# An antibody Fv against a bacterial plasmid stabilization protein

The binder covers a mostly helical face of a bacterial plasmid stabilization protein, where hydrophobic side chains lie among charged ones and a short strand runs alongside. Every structure and binding effect described here is computed rather than measured.

Target sequence: MKVIFTPLAERQIGDLHRYITEASGFETGADRYIVRIVEYCLGLELFPERGRLRDDLLPGLRTIGFERRVTIAYLVMNDTLLIEGIYYGGQDIDGAYSD

Starting design: VH: QVQLVQSGAEVKKPGSSVKVSCKASGGGFSGYRYSWVRQAPGQGLEYLGWIFLIFDRTKYNEKFKGRVTITADKSTSTAYMELSSLRSEDTAVYYCARLAWTDISPDGGSYWGQGTMVTVSS VL: DVVMTQSPLSLPVTLGQPASISCRSSQSLLDSNGDTKLYWFQQRPGQSPRRLIYKVSNRDSGVPDRFSGSGSGTDFTLKISRVEAEDVGVYYCMQGLELIRTFGQGTKLEIK

Folding the sequences together gives this model.
Amino acid sequence: MKVIFTPLAERQIGDLHRYITEASGFETGADRYIVRIVEYCLGLELFPERGRLRDDLLPGLRTIGFERRVTIAYLVMNDTLLIEGIYYGGQDIDGAYSD
Amino acid sequence: QVQLVQSGAEVKKPGSSVKVSCKASGGGFSGYRYSWVRQAPGQGLEYLGWIFLIFDRTKYNEKFKGRVTITADKSTSTAYMELSSLRSEDTAVYYCARLAWTDISPDGGSYWGQGTMVTVSS
Amino acid sequence: DVVMTQSPLSLPVTLGQPASISCRSSQSLLDSNGDTKLYWFQQRPGQSPRRLIYKVSNRDSGVPDRFSGSGSGTDFTLKISRVEAEDVGVYYCMQGLELIRTFGQGTKLEIK
């Protein structure tokens, strides 16, 4: 199975890195945290169906939490696990999928 | 099946630069961190640095800071390492690698290129 | 910098006998998640390295069960229960705690 990040997810990861760097003043710590998030996303291919099904947001969408503050939204399609988005803190994932 | 294929051997003069390529196939490219490691003849492994492709973040071993530049081209799934101001002690096999990304997987492992011999001689 | 120190650096072993390689780190490799970021690699003559063991004791796919890893904190061991001819090569430990990885010096395993 291949894990792919959408352009939105890539932007969200970059935004999160910048946010944590600015908030903490500790770029190396932000690097480590982002590495852990991305590694967790890549690891989803081992157990792709463990996330909560959120057909209410998008047919086939799954969400899973990472360390209380991050929500990962993803799809499993054929031989591809697609990371749709990365949401930090109280960011409104429901609003992200509103029309 | 991830494969990492590196550019061919190089012979360089002291003071010049070398740029080694590493083309990835068989899997995603942008979500992975690509590392560069070298091995001088008869010696151990030495870590140069990495590029985290998802937002073009690089980190270098301080020993090489200022001489090493790591880049990537997502459109060709290729990572690059450039080492400048070459010295005879830079003679080594240079490897690209995708190391230990999935710490929870017995097959997530490490994928290494075949190595690129760089010889620096006057 | 996390310094990784291996012993012995040269390990001649009789075919079929056990082998043991030690690795010590200059600081604990335990991360904030409770994982110990210690890895073992094998490099056969003329080949690129390959990972054998991740997170102290977990074998990679295709690695024979005669290989085992153990240890905690700063002291780690790779064991081969019965050395085979194909096991000749150099073995490296590596720390994965820091984003810039460091390797031990290597242990050259030979059949005597």

Binder residues carry HC for the heavy chain or LC for the light chain, and unprefixed residues belong to the target. Numbering is sequential along each chain, not by an antibody scheme. Each trial is compared with the baseline, the best design so far.

## The helical face and HC CDR2

Trial 1 combines HC F52Y and LC N33H. HC F52 rests against I34, V35 and V38, while LC N33 grazes R36 and E67. Calculations indicate that the pair disfavors complex formation. No reliable pose emerges, but a hydroxyl may be costly against those aliphatic side chains.

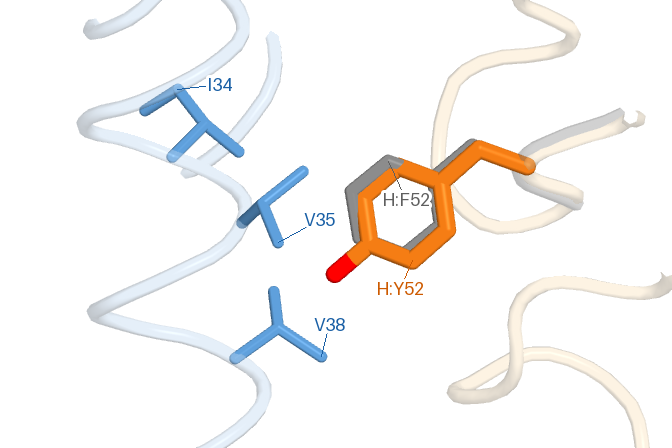
HC F52Y beside I34, V35 and V38, with the old side chain gray, the new one orange and target residues blue. Only one of the repeated predictions is pictured each time, with dashes for its possible hydrogen bonds; the text counts only contacts that most of the models share.

Trial 2 makes HC G27Y, HC S30G and HC F55Y. HC G27 just reaches K2, HC S30 hydrogen-bonds to E10, and HC F55 covers I13, G14, H17 and I34. With these replacements, predicted binding appears diminished. The complex cannot be placed with confidence, and losing the serine hydroxyl is only one possible cause.

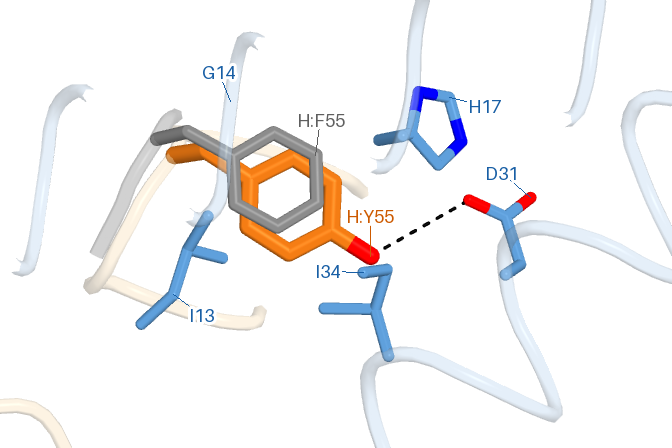
HC F55Y with I13, G14, H17, D31 and I34.

Trial 3 groups HC F52Y, HC I54L and HC S105I. HC F52 meets the patch around V35, HC I54 nestles among F5, E10, I13 and V38, and HC S105 touches L46. So edited, the binder is expected to bind less strongly. Its pose is uncertain, though the added hydroxyl or leucine's different branching could spoil the hydrophobic fit.

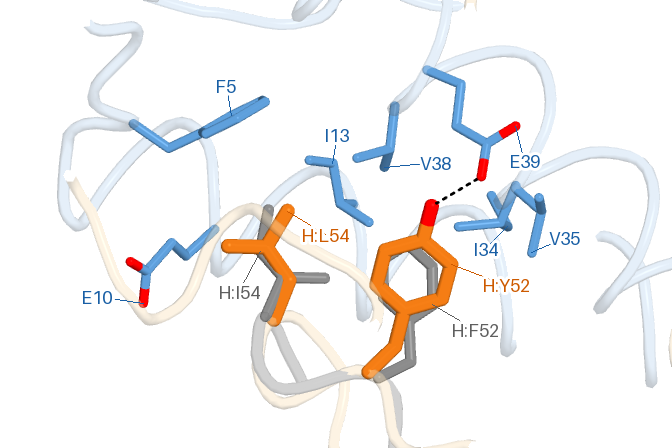
HC I54L and HC F52Y near F5, I13, I34, V35 and V38.

## The charged rim and its neighbors

Trial 4 introduces HC R57N, HC K59Y and HC A100K. HC R57 forms salt bridges with E27 and D31, HC K59 pairs with D31 and hydrogen-bonds to T28, and HC A100 brushes E39. Swapped into the baseline, the set impairs predicted binding. There is no dependable structure, but removing two positive charges from an acidic patch is a plausible cost.

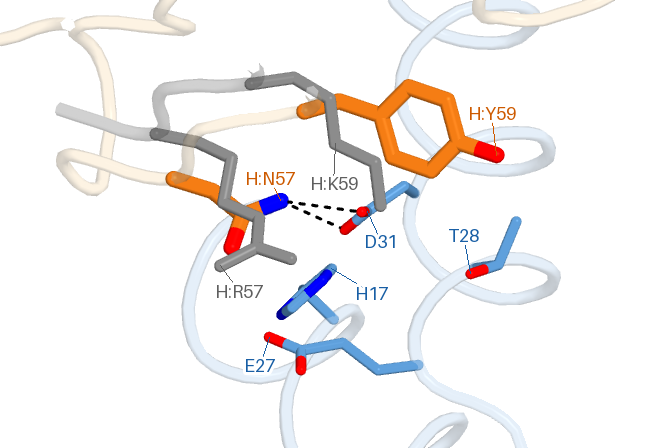
HC R57N and HC K59Y with H17, E27, T28 and D31.

Trial 5 brings together HC I54K, HC R57H and LC E98K. The old residues respectively contact the F5 and I13 patch, pair with E27 and D31, and pair with R32. Calculations indicate that these replacements disfavor the complex. The geometry is unresolved, although one lysine may face hydrophobic surface and the other a like charge.

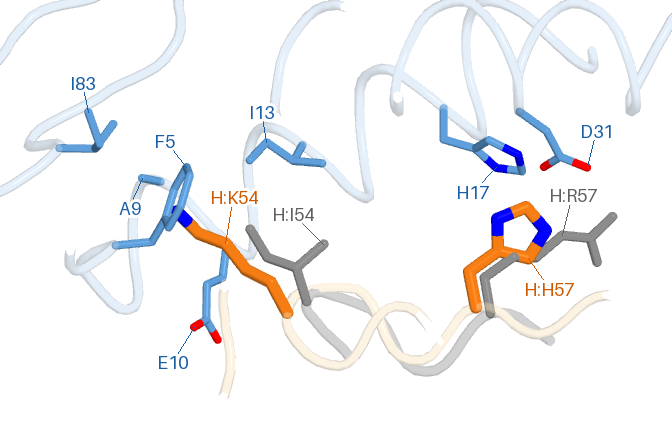
HC R57H and HC I54K laid onto the baseline pose, near F5, E10, I13, H17 and D31.

Trial 6 shortens three side chains with HC S30G, HC I54V and HC R57G. The serine bonds to E10, the isoleucine lies between F5 and V38, and the arginine reaches E27 and D31. In their new form, modelled binding appears diminished. No clear pose results, and trimming all three probably sacrifices both polar contacts and packing.

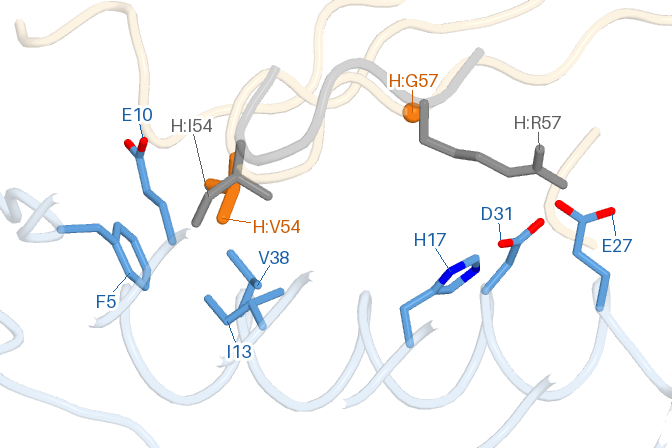
HC I54V and HC R57G near F5, I13, E27, D31 and V38.

Trial 7 pairs HC I54N, at the hydrophobic contact with F5, I13 and V38, with LC E98Y, at the salt bridge to R32. With these changes, the binder is predicted to bind less strongly. New contacts cannot be assigned, but an amide seems a poor match for that patch, and tyrosine cannot keep the charge pair.

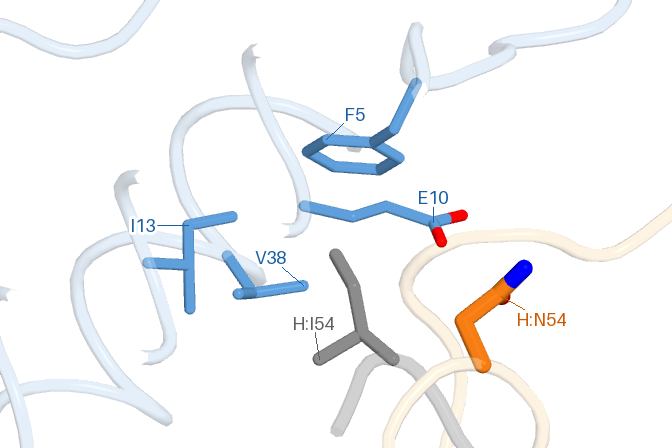
HC I54N laid onto the baseline pose, with F5, E10, I13 and V38.

## The strand edge and the surface beside it

Trial 8, still on the starting design, makes HC G31F, HC F52Y and HC F55L. HC G31 lies just within reach of F5, V38 and L42, while the two phenylalanines cover the helices around V35 and H17. Placed in the baseline, the combination impairs computed binding. Without a trustworthy pose, contacts offer no explanation. HC F52Y again accompanies a loss, though it is never tested alone.

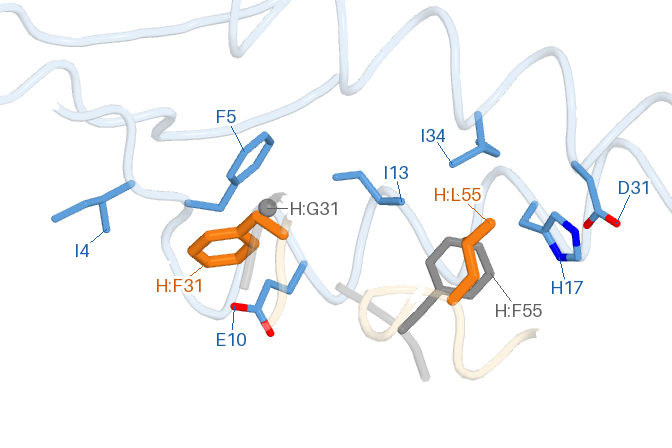
HC F55L and HC G31F near I4, F5, I13, H17 and I34.

Trial 9 makes HC G31Y, HC W101E and LC K37L. HC G31 skims the surface near F5, HC W101 leans on E39 and L42, and LC K37 has no steady partner. Calculations indicate that the set strongly favors complex formation, and all three replacements enter the baseline.

HC Y31 lies against I4, F5 and L42 and hydrogen-bonds to the F5 backbone. HC E101 contacts E39 and makes a backbone hydrogen bond to it, while LC L37 grazes R32. HC S30 and HC K74 lose their bonds to E10. Tyrosine plausibly fills space that glycine leaves empty, and removing lysine may ease repulsion near R32, but neither effect is isolated.

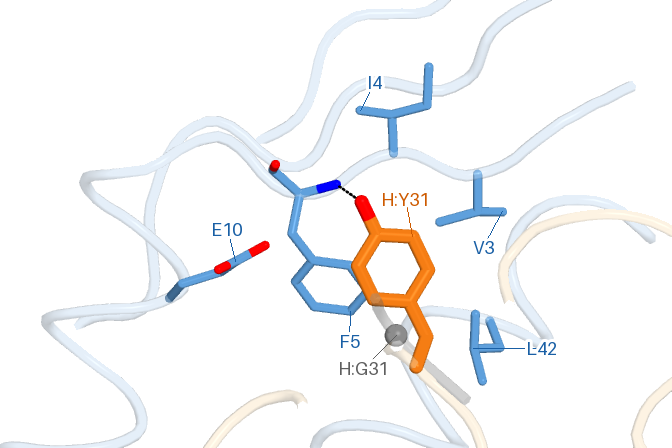
HC G31Y with V3, I4, F5, E10 and L42.

Trial 10 combines HC I54D and HC F55L. In this baseline, HC I54 touches F5, E10 and V38, and HC F55 touches I13, H17 and I34. In the presence of the pair, predicted binding appears greatly diminished. No convincing pose is found. Aspartate would put negative charge on hydrophobic surface beside E10, which probably compounds the loss of the neighboring ring.

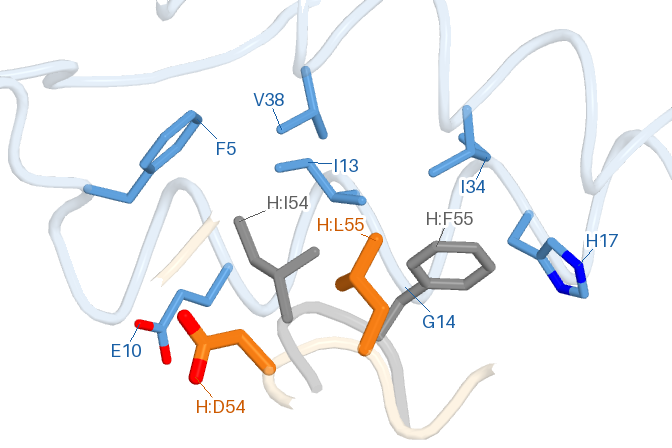
HC F55L and HC I54D near F5, E10, I13, H17, I34 and V38.

Trial 11 makes HC K59Y and HC E101K. HC K59 now pairs with E27, and HC E101 sits against E39. Edited this way, the binder is expected to bind far less strongly.

The pose shifts, leaving HC Y59 only brushing T28 and D31, and HC K101 scarcely reaching E39 despite their opposite charges. HC R33 gains a salt bridge to E39, but HC Y31 leaves L42. The lost E27 pairing and disturbed packing may outweigh the gains.

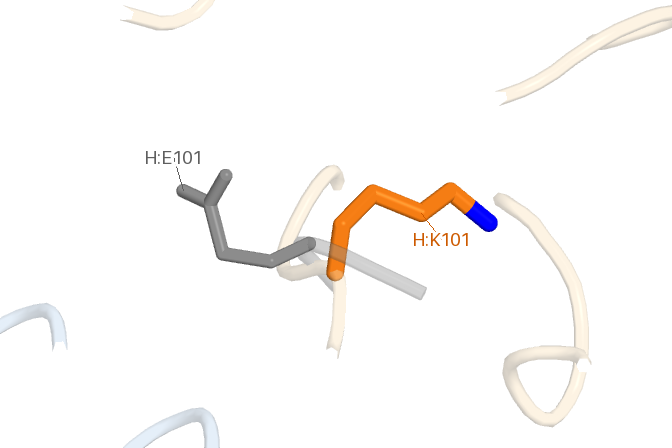
HC E101K, with the old binder laid onto the new pose and no target residue close enough to draw.

## The helix from D31 to E39

Trial 12 pairs HC F55Y with LC N33Y. HC F55 covers I13, H17 and I34, while LC N33 rests on R36 and hydrogen-bonds to E67. Swapped into the baseline, the pair boosts predicted binding, and both are carried forward.

HC Y55 keeps H17 and I34 and adds packing and a hydrogen bond at D31. LC Y33 spreads across the target's R32, Y33 and R36. Salt bridges form from HC R33 to D31 and from HC K74 to E10, though some packing at F5 and V38 is lost. HC F55Y also appears in the unfavorable trial 2, so either its value depends on context or LC N33Y supplies the gain.

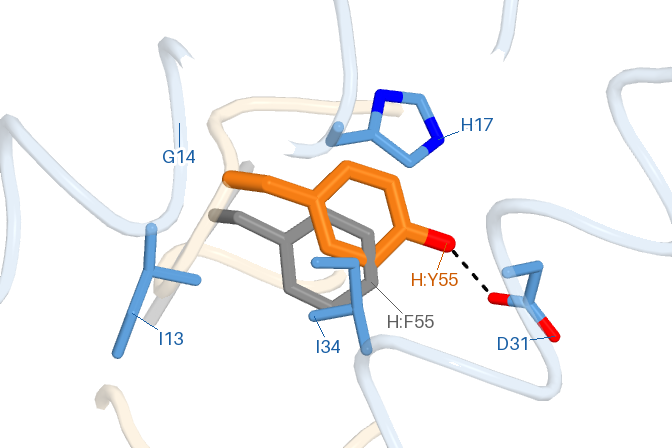
HC F55Y among I13, G14, H17, D31 and I34.

Trial 13 makes HC R33S, HC I54V and LC L99V. HC R33 pairs with D31, HC I54 meets E10, I13 and V38, and LC L99 covers E27, T28 and D31. Calculations indicate that these replacements strongly disfavor complex formation.

HC S33 has no steady contact, HC V54 keeps only I13, and LC V99 hardly reaches T28 and D31. HC Y55 also loses its hold on D31. The shorter side chains probably leave this region underpacked and deprive D31 of partners.

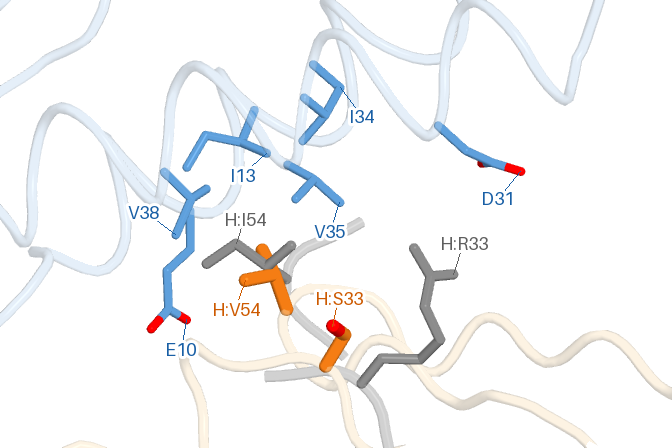
HC I54V and HC R33S near E10, I13, D31, V35 and V38.

Trial 14 introduces HC R33N, HC R57W and LC Y33D. The arginines pair with D31 and E27 respectively, and LC Y33 lies over the target's R32, Y33 and R36. With this set present, modelled binding appears sharply diminished.

HC N33 grazes V35 and E39, HC W57 settles against H17, D31 and I34, and LC D33 forms a salt bridge with R36. HC I54 loses I13 and V38. The new contacts apparently cannot make up for the lost arginine pairings and the tyrosine's broad coverage.

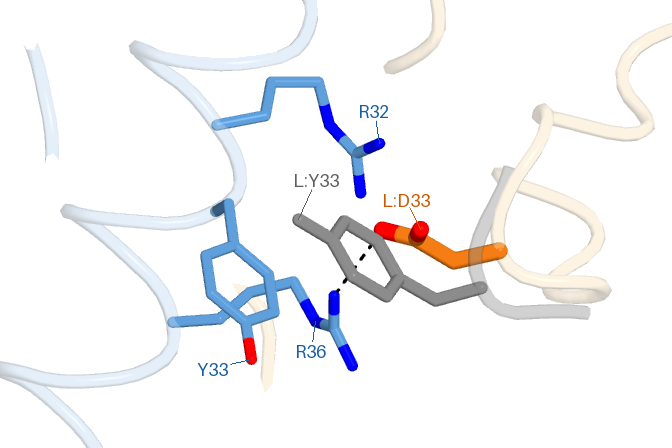
LC Y33D with the target's R32, Y33 and R36, the old binder laid onto the new pose.

Trial 15 combines HC Y55I and HC E101L. HC Y55 contacts H17 and I34 and bonds to D31, while HC E101 now only skims R32, V35 and E39. With both replacements, the binder is predicted to bind much less strongly.

HC I55 touches the same residues but lacks the hydrogen bond. HC L101 presses against V35 and E39, with a backbone hydrogen bond to the latter. HC R33, HC K59 and HC K74 lose their salt bridges, although HC R57 gains one with D31. Added hydrophobic contact seems unable to offset the disrupted polar network.

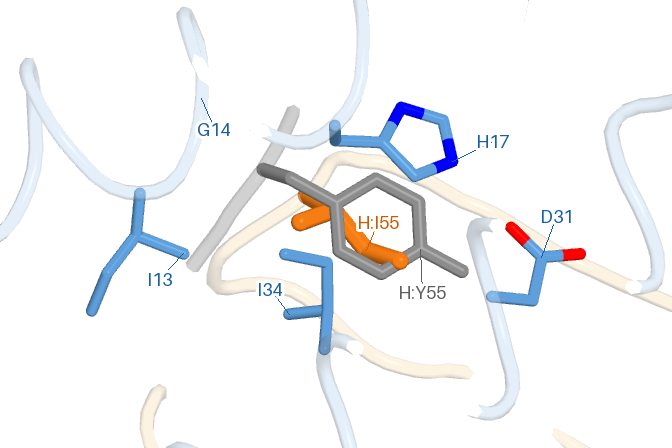
HC Y55I with I13, G14, H17, D31 and I34.

## The interface as a whole

The best design is that of trial 12, carrying HC G31Y, HC F55Y, HC W101E, LC N33Y and LC K37L. Its predicted binding is far better than the starting design's, with moderate confidence in the modelled interface.

Final design: VH: QVQLVQSGAEVKKPGSSVKVSCKASGGGFSYYRYSWVRQAPGQGLEYLGWIFLIYDRTKYNEKFKGRVTITADKSTSTAYMELSSLRSEDTAVYYCARLAETDISPDGGSYWGQGTMVTVSS VL: DVVMTQSPLSLPVTLGQPASISCRSSQSLLDSYGDTLLYWFQQRPGQSPRRLIYKVSNRDSGVPDRFSGSGSGTDFTLKISRVEAEDVGVYYCMQGLELIRTFGQGTKLEIK

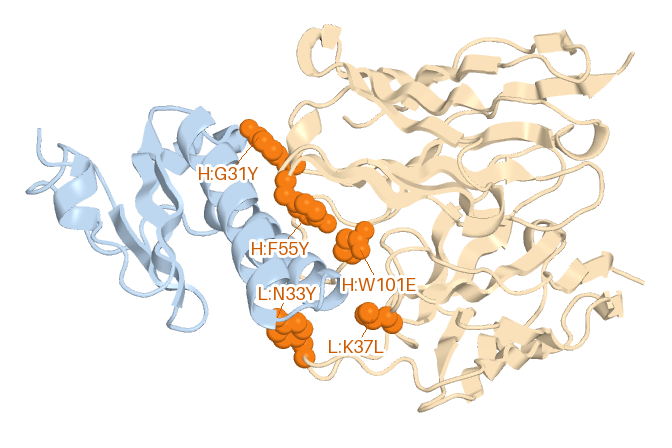
The final complex, with the target pale blue, the binder pale orange and side chains that differ from the start as orange spheres.

Because every trial changes several residues, preferences at single positions remain inferences. The predictions favor tyrosine at HC 31 against the I4 and F5 strand, at HC 55 beside H17 and D31, and at LC 33 across R32 and R36. They favor hydrophobic side chains such as HC F52 on V35, HC I54 on I13 and V38, LC L37 on R32 and LC L99 near T28. Around these, they favor complementary charges: HC R33 facing D31, HC R57 and HC K59 facing E27, HC K74 facing E10, and LC D31 and LC D35 facing R32.

The predictions disfavor combinations that put tyrosine at HC 52, make HC 54 smaller, polar or charged, take the ring from HC 55, or remove the positive charges facing E27 and D31.